# Mutations in a minibinder modelled against a Bacteroidota DUF7683 domain-containing protein

The starting design was a helical minibinder of 70 residues, placed against a DUF7683 domain-containing protein from Bacteroidota. All structures and outcomes described here were computed, and none was verified experimentally.

Target sequence: MNIVREIVAYQKEGDKFIDSVEIDLSIEKLIEILNVNIEDDPGVYLVYEIDKKQFFKLLELAPELSKINFDEGAIYYECSEIK

Starting design: MVEEAIKIIEEVAKENPNFDPEEIKELIEKIRELQDDPAVSFLLEILIASKKPKAKIRVVEKLIRFLVEQ

The predicted pose of the binder on its target:
């Protein structure tokens, strides 16, 4: 099972995809930052909307997120499986 | 599982006019063809488990990008 976790930016109006950045953080860090309910989502597979505080915590751990402009988009955590 | 996911996709499309009806039709056809693909079934499970409307929208958009937009 090959899981890809990413931070995805969409236009605030019209919901069009802007960009995405793959992240490589532990499940433990994701649970902490995203406030995951582990009874509901122990693998952190669900979609989570990212607020400003969460985004900057993620950015401290994944500098590649500097590519994303938090103020210009609606920011989400998303997960997928690849072959 | 597939029929449940398709019902959700139809509801999301009905309530969100920004979705192109032809892309939704193609998405459903692709889902039926590829329902045994692990990458597809993974996203369908996420869609079914998603409770927030915006989360459902994001998963449907991702499915379209994955299966329809090439």
């Amino acid at each position: 099972m090959n899981i890809v976790r990413e931070i995805v930016a969409y236009q605030k109006e019209g919901d069009k995809f802007i960009d995405s950045v793959e992240i490589d953080l532990s499940i433990e860090k994701l649970i902490e930052i995203l406030n995951v309910n582990i009874e509901d989502d122990p693998g952190v597979y669900l979609v989570y909307e990212i607020d400003k505080k969460q985004f900057f915590k993620l950015l401290e751990l994944a500098p590649e997120l500097s590519k994303i402009n938090f103020d210009e988009g609606a920011i989400y955590y998303e997960c997928s499986e690849i072959k | 599982m597939v029929e449940e996911a398709i019902k959700i996709i139809e509801e999301v499309a009905k309530e969100n006019p920004n979705f192109d009806p032809e892309e939704i039709k193609e998405l459903i056809e692709k889902i039926r063809e590829l329902q045994d693909d692990p990458a597809v079934s993974f996203l369908l499970e996420i869609l079914i488990a998603s409770k927030k409307p915006k989360a459902k929208i994001r998963v449907v958009e991702k499915l379209i990008r994955f299966l329809v937009e090439q």

The binder's third and fourth helices lay across target strands and their adjoining loops. On helix 3, Phe42 rested against target Ile3, Tyr45, Cys79, Ser80 and Glu81, and Ile46 against target Tyr45 and Leu46. Helix 4 was more polar, with Lys54, Arg58, Lys62 and Arg65 forming salt bridges to acidic target residues. A script chose the mutations, and each design was compared with the parent sequence, the best one obtained up to that point.

## 1. p.Lys62Gly

Predicted binding was reduced by p.Lys62Gly. The helix 4 lysine had formed salt bridges with target Glu6 and Glu78, whereas glycine kept no lasting contact. Both the missing side chain and glycine's poor helix propensity may have contributed.

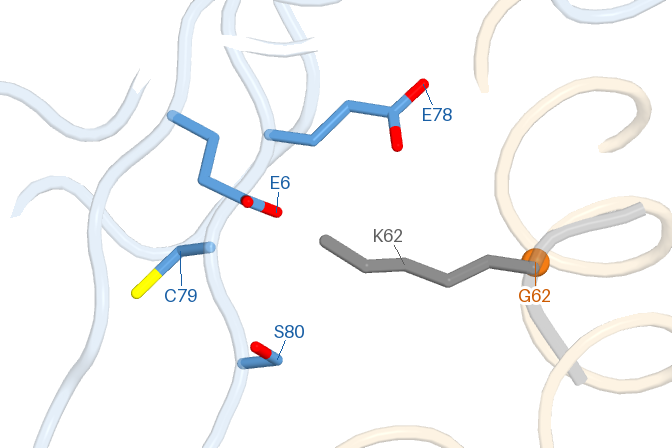
Binder p.Lys62Gly near target Glu6, Glu78, Cys79 and Ser80, with the old side chain in gray, the new in orange and target residues in blue. The close-ups each come from a single predicted structure, whose polar contacts are dashed; a bond that most other predictions lack is treated as absent in the text.

## 2. p.Pro38Phe + p.Arg58Lys

The p.Pro38Phe + p.Arg58Lys design underperformed badly in silico. On helix 3, Pro38 had grazed target Glu81, and phenylalanine found no steady partner. Lys58 retained the arginine's contacts with target Tyr10, Asp15 and Tyr76 but lost Val47. Binder Lys62 also parted from target Glu6, and binder Arg65 from Phe17 and Glu78, suggesting a wider disturbance of helix 4 that either mutation could have caused.

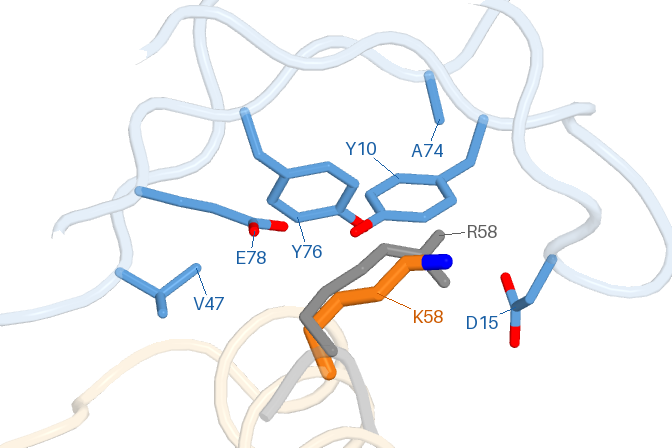
Binder p.Arg58Lys with target Tyr10, Asp15, Val47 and Tyr76.

## 3. p.Ala55Trp

The mutation p.Ala55Trp was predicted to diminish binding. Both residues touched target Val47 from helix 4, and binder Phe66 gained contact with target Ser80. The contacts did not explain the decline, although the bulky indole may have fitted poorly.

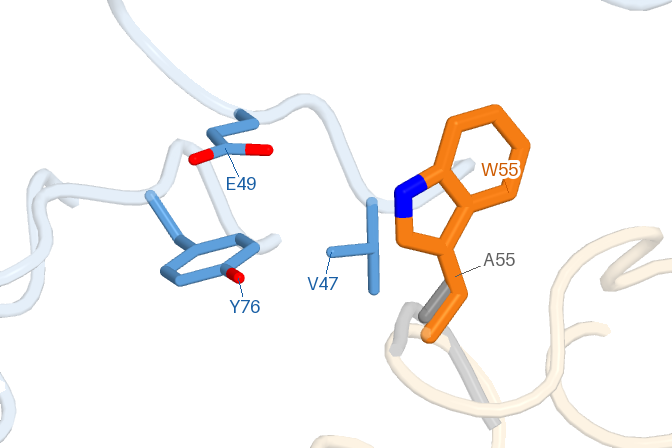
Binder p.Ala55Trp beside target Val47, Glu49 and Tyr76.

## 4. p.Asn18Glu + p.Ala49Ser + p.Lys54Tyr

With p.Asn18Glu + p.Ala49Ser + p.Lys54Tyr, predicted binding was greatly reduced. Binder loop residue 18, previously brushing target Gly14, now placed a negative charge near Asp15. Tyr54 exchanged the lysine's salt bridge to Asp15 for packing against target Tyr48, Glu49 and Tyr76, while binder residue 49 remained marginal to target Leu46. Less favorable electrostatics around Asp15 was a plausible cause, though no mutation was isolated.

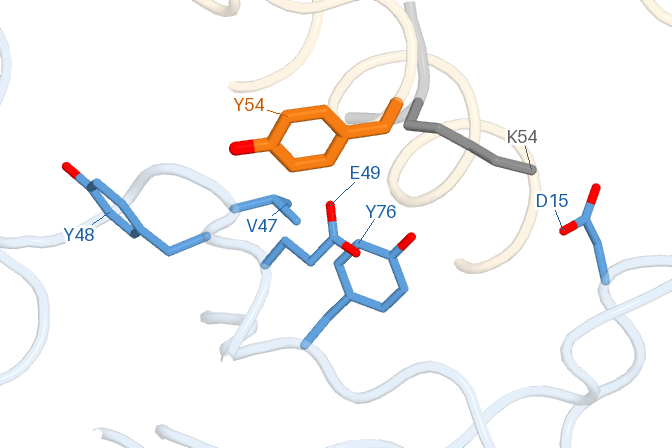
Binder p.Lys54Tyr among target Asp15, Tyr48, Glu49 and Tyr76.

## 5. p.Asp37Tyr + p.Phe42Trp + p.Ala49Glu

Combining p.Asp37Tyr + p.Phe42Trp + p.Ala49Glu was predicted to diminish binding sharply. Binder loop residue 37 lost its salt bridge to target Lys83, and binder Arg65 lost its own to Glu78. Trp42 reached target Met1 and hydrogen-bonded to the Cys79 backbone, while binder Glu49, like the alanine, only skimmed target Leu46. The indole's new contacts apparently did not offset the losses.

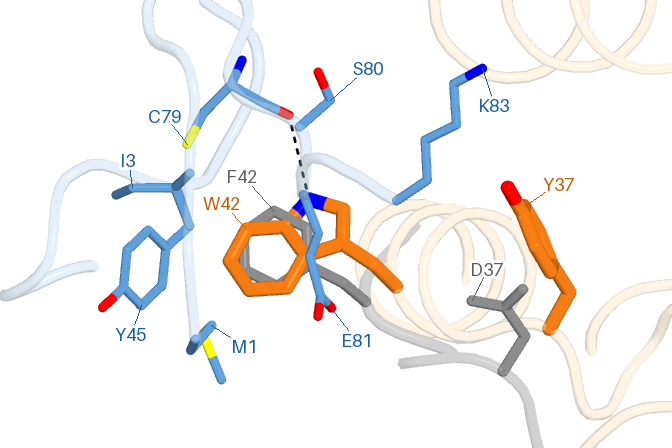
Binder p.Phe42Trp and p.Asp37Tyr with target Met1, Ile3, Tyr45, Cys79 and Lys83.

## 6. p.Ile46Leu

Predicted binding fell steeply with p.Ile46Leu. The binder's leucine contacted target Tyr45 and Leu46 just as isoleucine had, and binder Glu61 was no longer close to the like-charged target Asp15. Neither observation explained the result; the site may have favored isoleucine's β-branched shape.

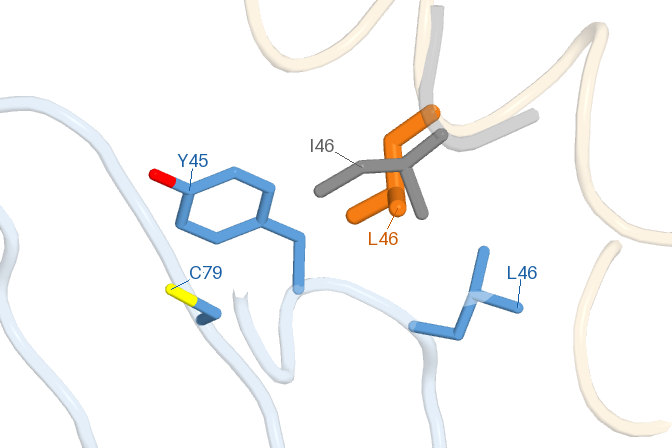
Binder p.Ile46Leu beside target Tyr45, Leu46 and Cys79.

## 7. p.Pro38Lys + p.Phe42Trp

The design carrying p.Pro38Lys + p.Phe42Trp fell far below the parent sequence in silico. Lys38 turned a glancing contact with target Glu81 into a salt bridge, and Trp42 gained target Met1 but lost Cys79. The larger ring may have sat less well, or proline may have helped define the start of helix 3.

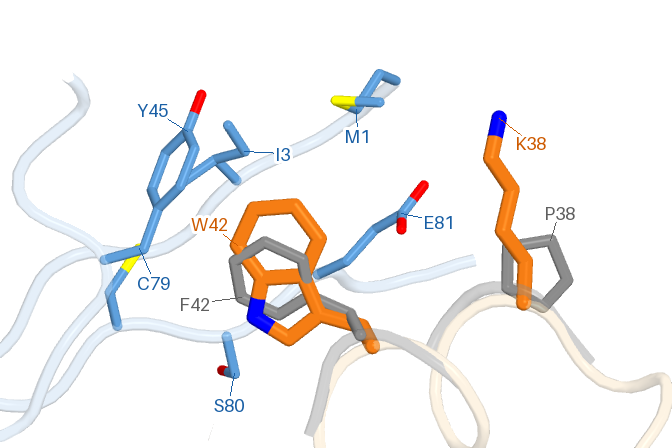
Binder p.Phe42Trp and p.Pro38Lys with target Met1, Ile3, Tyr45, Cys79 and Glu81.

## 8. p.Ala55Asp

Predicted binding was improved by p.Ala55Asp, and this design became the parent sequence. Aspartate lay against target Val47, as alanine had, with no new polar partner to account for the gain. Together with the tryptophan result, this suggested that a compact side chain suited the position and need not be hydrophobic.

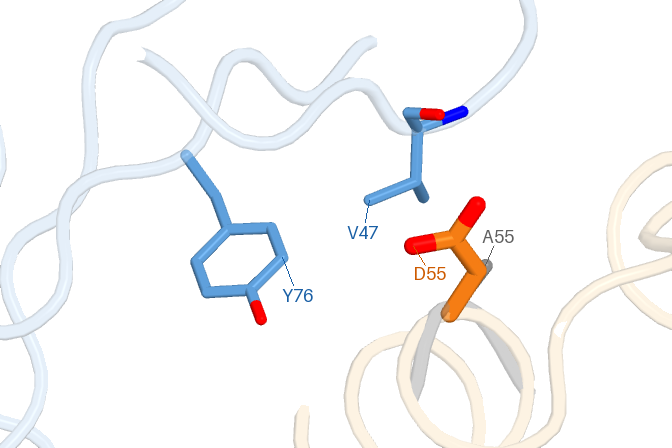
Binder p.Ala55Asp beside target Val47 and Tyr76.

## 9. p.Ala39Tyr + p.Asp55Trp

The pair p.Ala39Tyr + p.Asp55Trp greatly reduced predicted binding. Ala39, on helix 3, had lightly touched target Glu81, and Asp55 had met target Val47. The mutant could not be placed reliably on the target, so its contacts were uninterpretable. Tryptophan at binder position 55 had already been unfavorable alone, and the tyrosine may have compounded the problem.

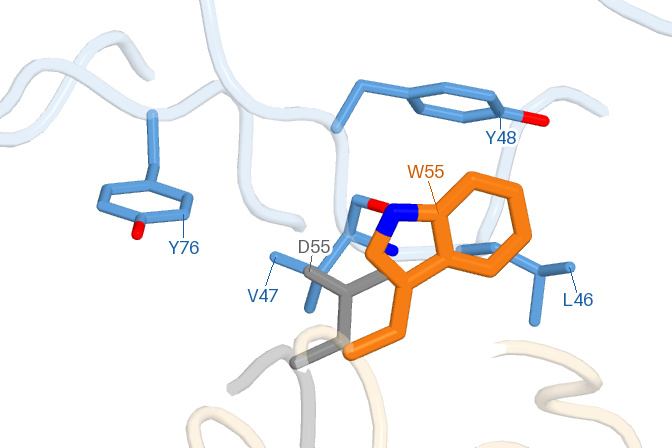
Binder p.Asp55Trp with target Leu46, Val47, Tyr48 and Tyr76.

## 10. p.Ala39Tyr + p.Glu61Asn

In silico, p.Ala39Tyr + p.Glu61Asn underperformed by a wide margin. Tyr39 spread over target Met1, Ser80 and Glu81, while binder Phe42 lost Ser80 and Glu81, as though displaced. On helix 4, the shorter Asn61 gave up the glutamate's contact with target Tyr10 and scarcely reached Asp15. Binder Lys54 lost its salt bridge to Asp15, although binder Lys62 gained hydrogen bonds to target Ser80 and the Cys79 backbone.

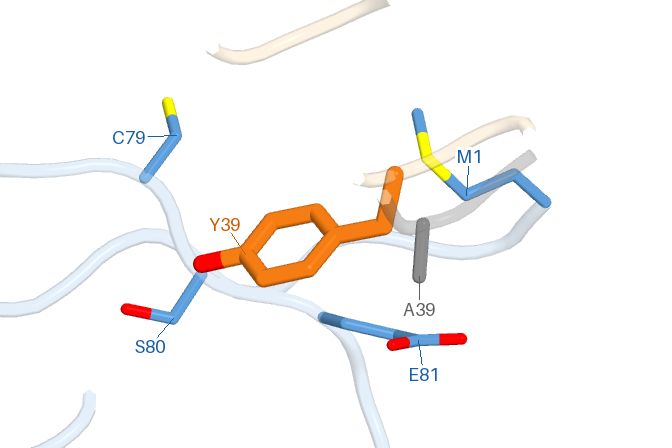
Binder p.Ala39Tyr with target Met1, Cys79, Ser80 and Glu81.

## 11. p.Arg65Ala

A large drop in predicted binding followed p.Arg65Ala. The arginine had hydrogen-bonded to target Tyr10, lain against Phe17 and paired with Glu78; alanine did none of this. Binder Lys54 and Lys62 also lost salt bridges to target Asp15 and Glu6, respectively, and Lys62 instead bonded to Ser80 and the Cys79 backbone. The long, charged arginine probably anchored helix 4 on this aromatic and acidic patch.

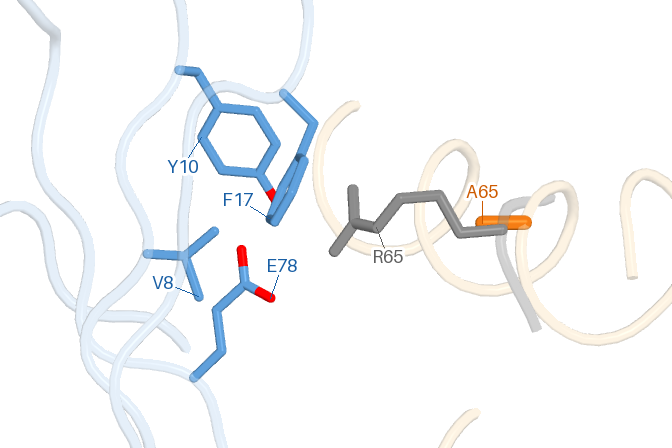
Binder p.Arg65Ala with target Val8, Tyr10, Phe17 and Glu78.

## 12. p.Pro38Ser + p.Phe42Trp

Predicted binding was reduced for p.Pro38Ser + p.Phe42Trp. Ser38 hydrogen-bonded to target Glu81, which proline had only grazed, and Trp42 again traded target Cys79 for Met1. The decline was milder than with Lys38 in the earlier parent sequence, but a polar bond to Glu81 again brought no net gain.

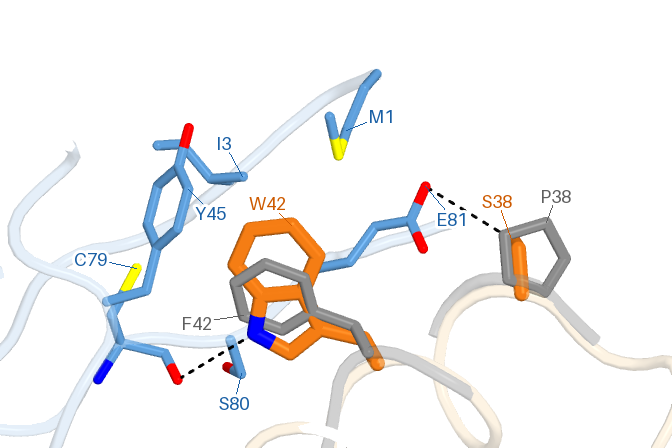
Binder p.Phe42Trp and p.Pro38Ser with target Met1, Ile3, Tyr45, Cys79 and Glu81.

## 13. p.Phe42His + p.Ile46Trp + p.Ala49Met

The combination p.Phe42His + p.Ile46Trp + p.Ala49Met was predicted to diminish binding severely. In the parent sequence, these helix 3 positions had faced the patch around target Tyr45 and Leu46. No dependable arrangement of the complex emerged for the mutant. A more polar ring and two bulkier residues may together have spoiled the hydrophobic fit.

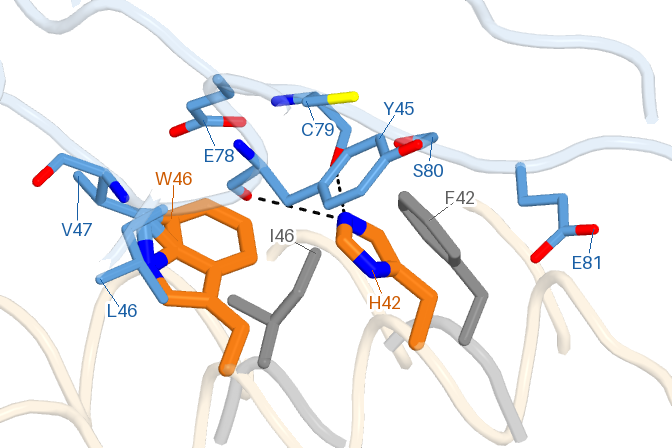
Binder p.Phe42His and p.Ile46Trp with target Tyr45, Leu46, Cys79, Ser80 and Glu81.

## 14. p.Glu61Gln + p.Phe66Tyr

The p.Glu61Gln + p.Phe66Tyr design outperformed the parent sequence in silico and replaced it. Gln61 preserved contact with target Tyr10, removed the negative charge near Asp15 and hydrogen-bonded to the Asp15 backbone. Binder Asn18 also settled against target Gly14. Neither residue at binder position 66 engaged the target consistently, so glutamine was the likelier contributor, although it was not tested alone.

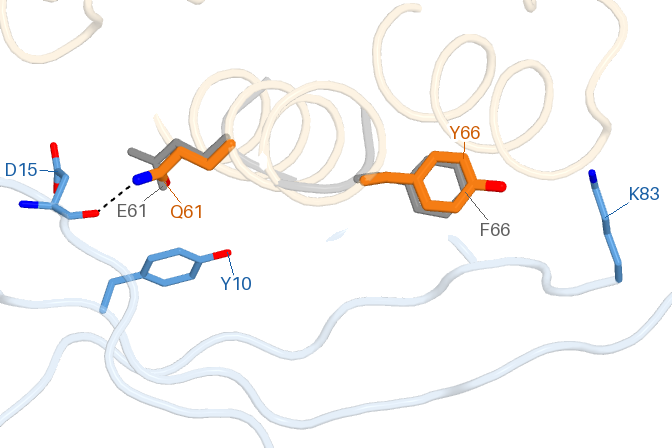
Binder p.Glu61Gln and p.Phe66Tyr with target Tyr10, Asp15 and Lys83.

## 15. p.Phe42Tyr

Introducing p.Phe42Tyr greatly reduced predicted binding. The ring still met target Tyr45, Cys79, Ser80 and Glu81 but lost Ile3. The added hydroxyl gained no hydrogen bond to the target and was probably ill suited to this nonpolar part of the site.

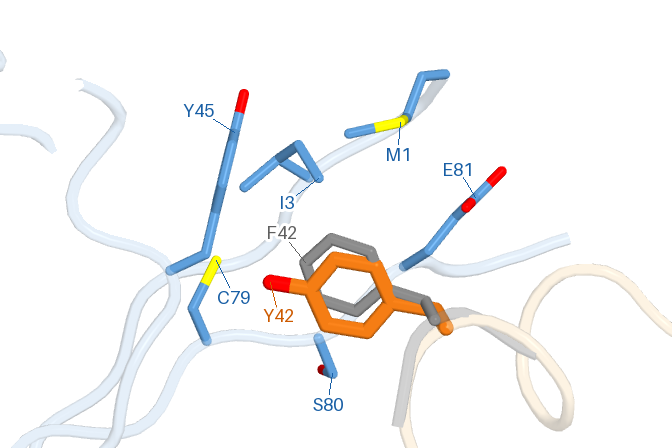
Binder p.Phe42Tyr with target Ile3, Tyr45, Cys79, Ser80 and Glu81.

## 16. p.Ile9Leu + p.Ile57Leu + p.Lys62Asn

Together, p.Ile9Leu + p.Ile57Leu + p.Lys62Asn were predicted to boost binding, and all were retained. Binder residue 9, on helix 1, stayed out of the interface, while Leu57 on helix 4 gained contact with target Asp15. Asn62 replaced the lysine's salt bridges to target Glu6 and Glu78 with a hydrogen bond to Ser80, and binder Asn18 left target Gly14. Credit could not be assigned to one mutation, but binder position 62 apparently did not require a charge.

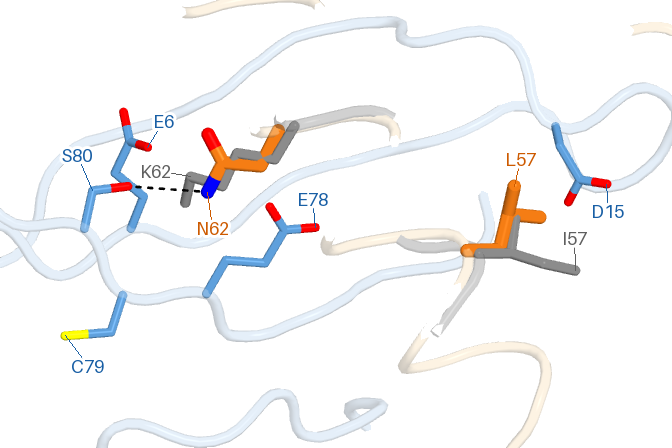
Binder p.Lys62Asn and p.Ile57Leu with target Glu6, Asp15, Glu78 and Ser80.

## Final design and target preferences

The best design carried p.Ile9Leu + p.Ala55Asp + p.Ile57Leu + p.Glu61Gln + p.Lys62Asn + p.Phe66Tyr. It far outperformed the starting design in silico, and its interface was modelled with confidence.

Final design: MVEEAIKILEEVAKENPNFDPEEIKELIEKIRELQDDPAVSFLLEILIASKKPKDKLRVVQNLIRYLVEQ

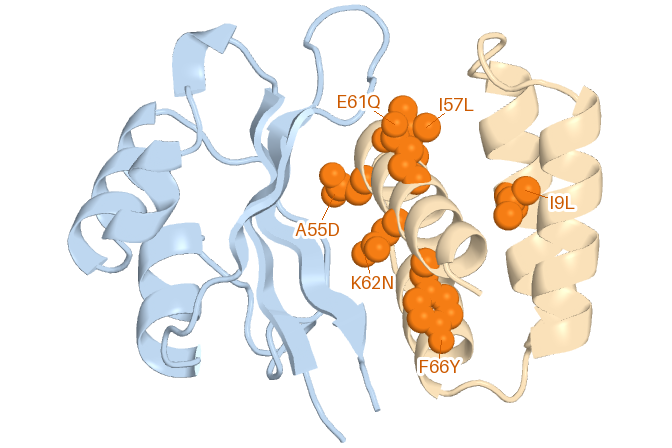
The final complex, with the target in pale blue, the binder in pale orange and side chains that differ from the start as orange spheres.

On helix 3, the predictions favored closely fitting hydrophobic side chains: binder Phe42 against target Ile3, Tyr45 and Cys79, and binder Ile46 against target Tyr45 and Leu46. Even tyrosine and leucine, respectively, were poor substitutes.

On helix 4, they favored positive charge facing the target's acidic residues, with Lys54 and Arg58 at Asp15 and Arg65 at Glu78, both arginines also meeting target aromatic rings. Of these, only Arg65 was tested alone. A compact aspartate suited binder position 55, beside target Val47. Within combinations, the models favored binder Leu57 against target Asp15, neutral Gln61 reaching Tyr10 and the Asp15 backbone, and Asn62 bonding to Ser80.

The predictions argued against tryptophan at binder position 55 and glycine at 62. Less directly, they disfavored replacing binder Pro38, enlarging binder residues 39 or 42, and adding negative charge near target Asp15, even where the same designs gained new contacts.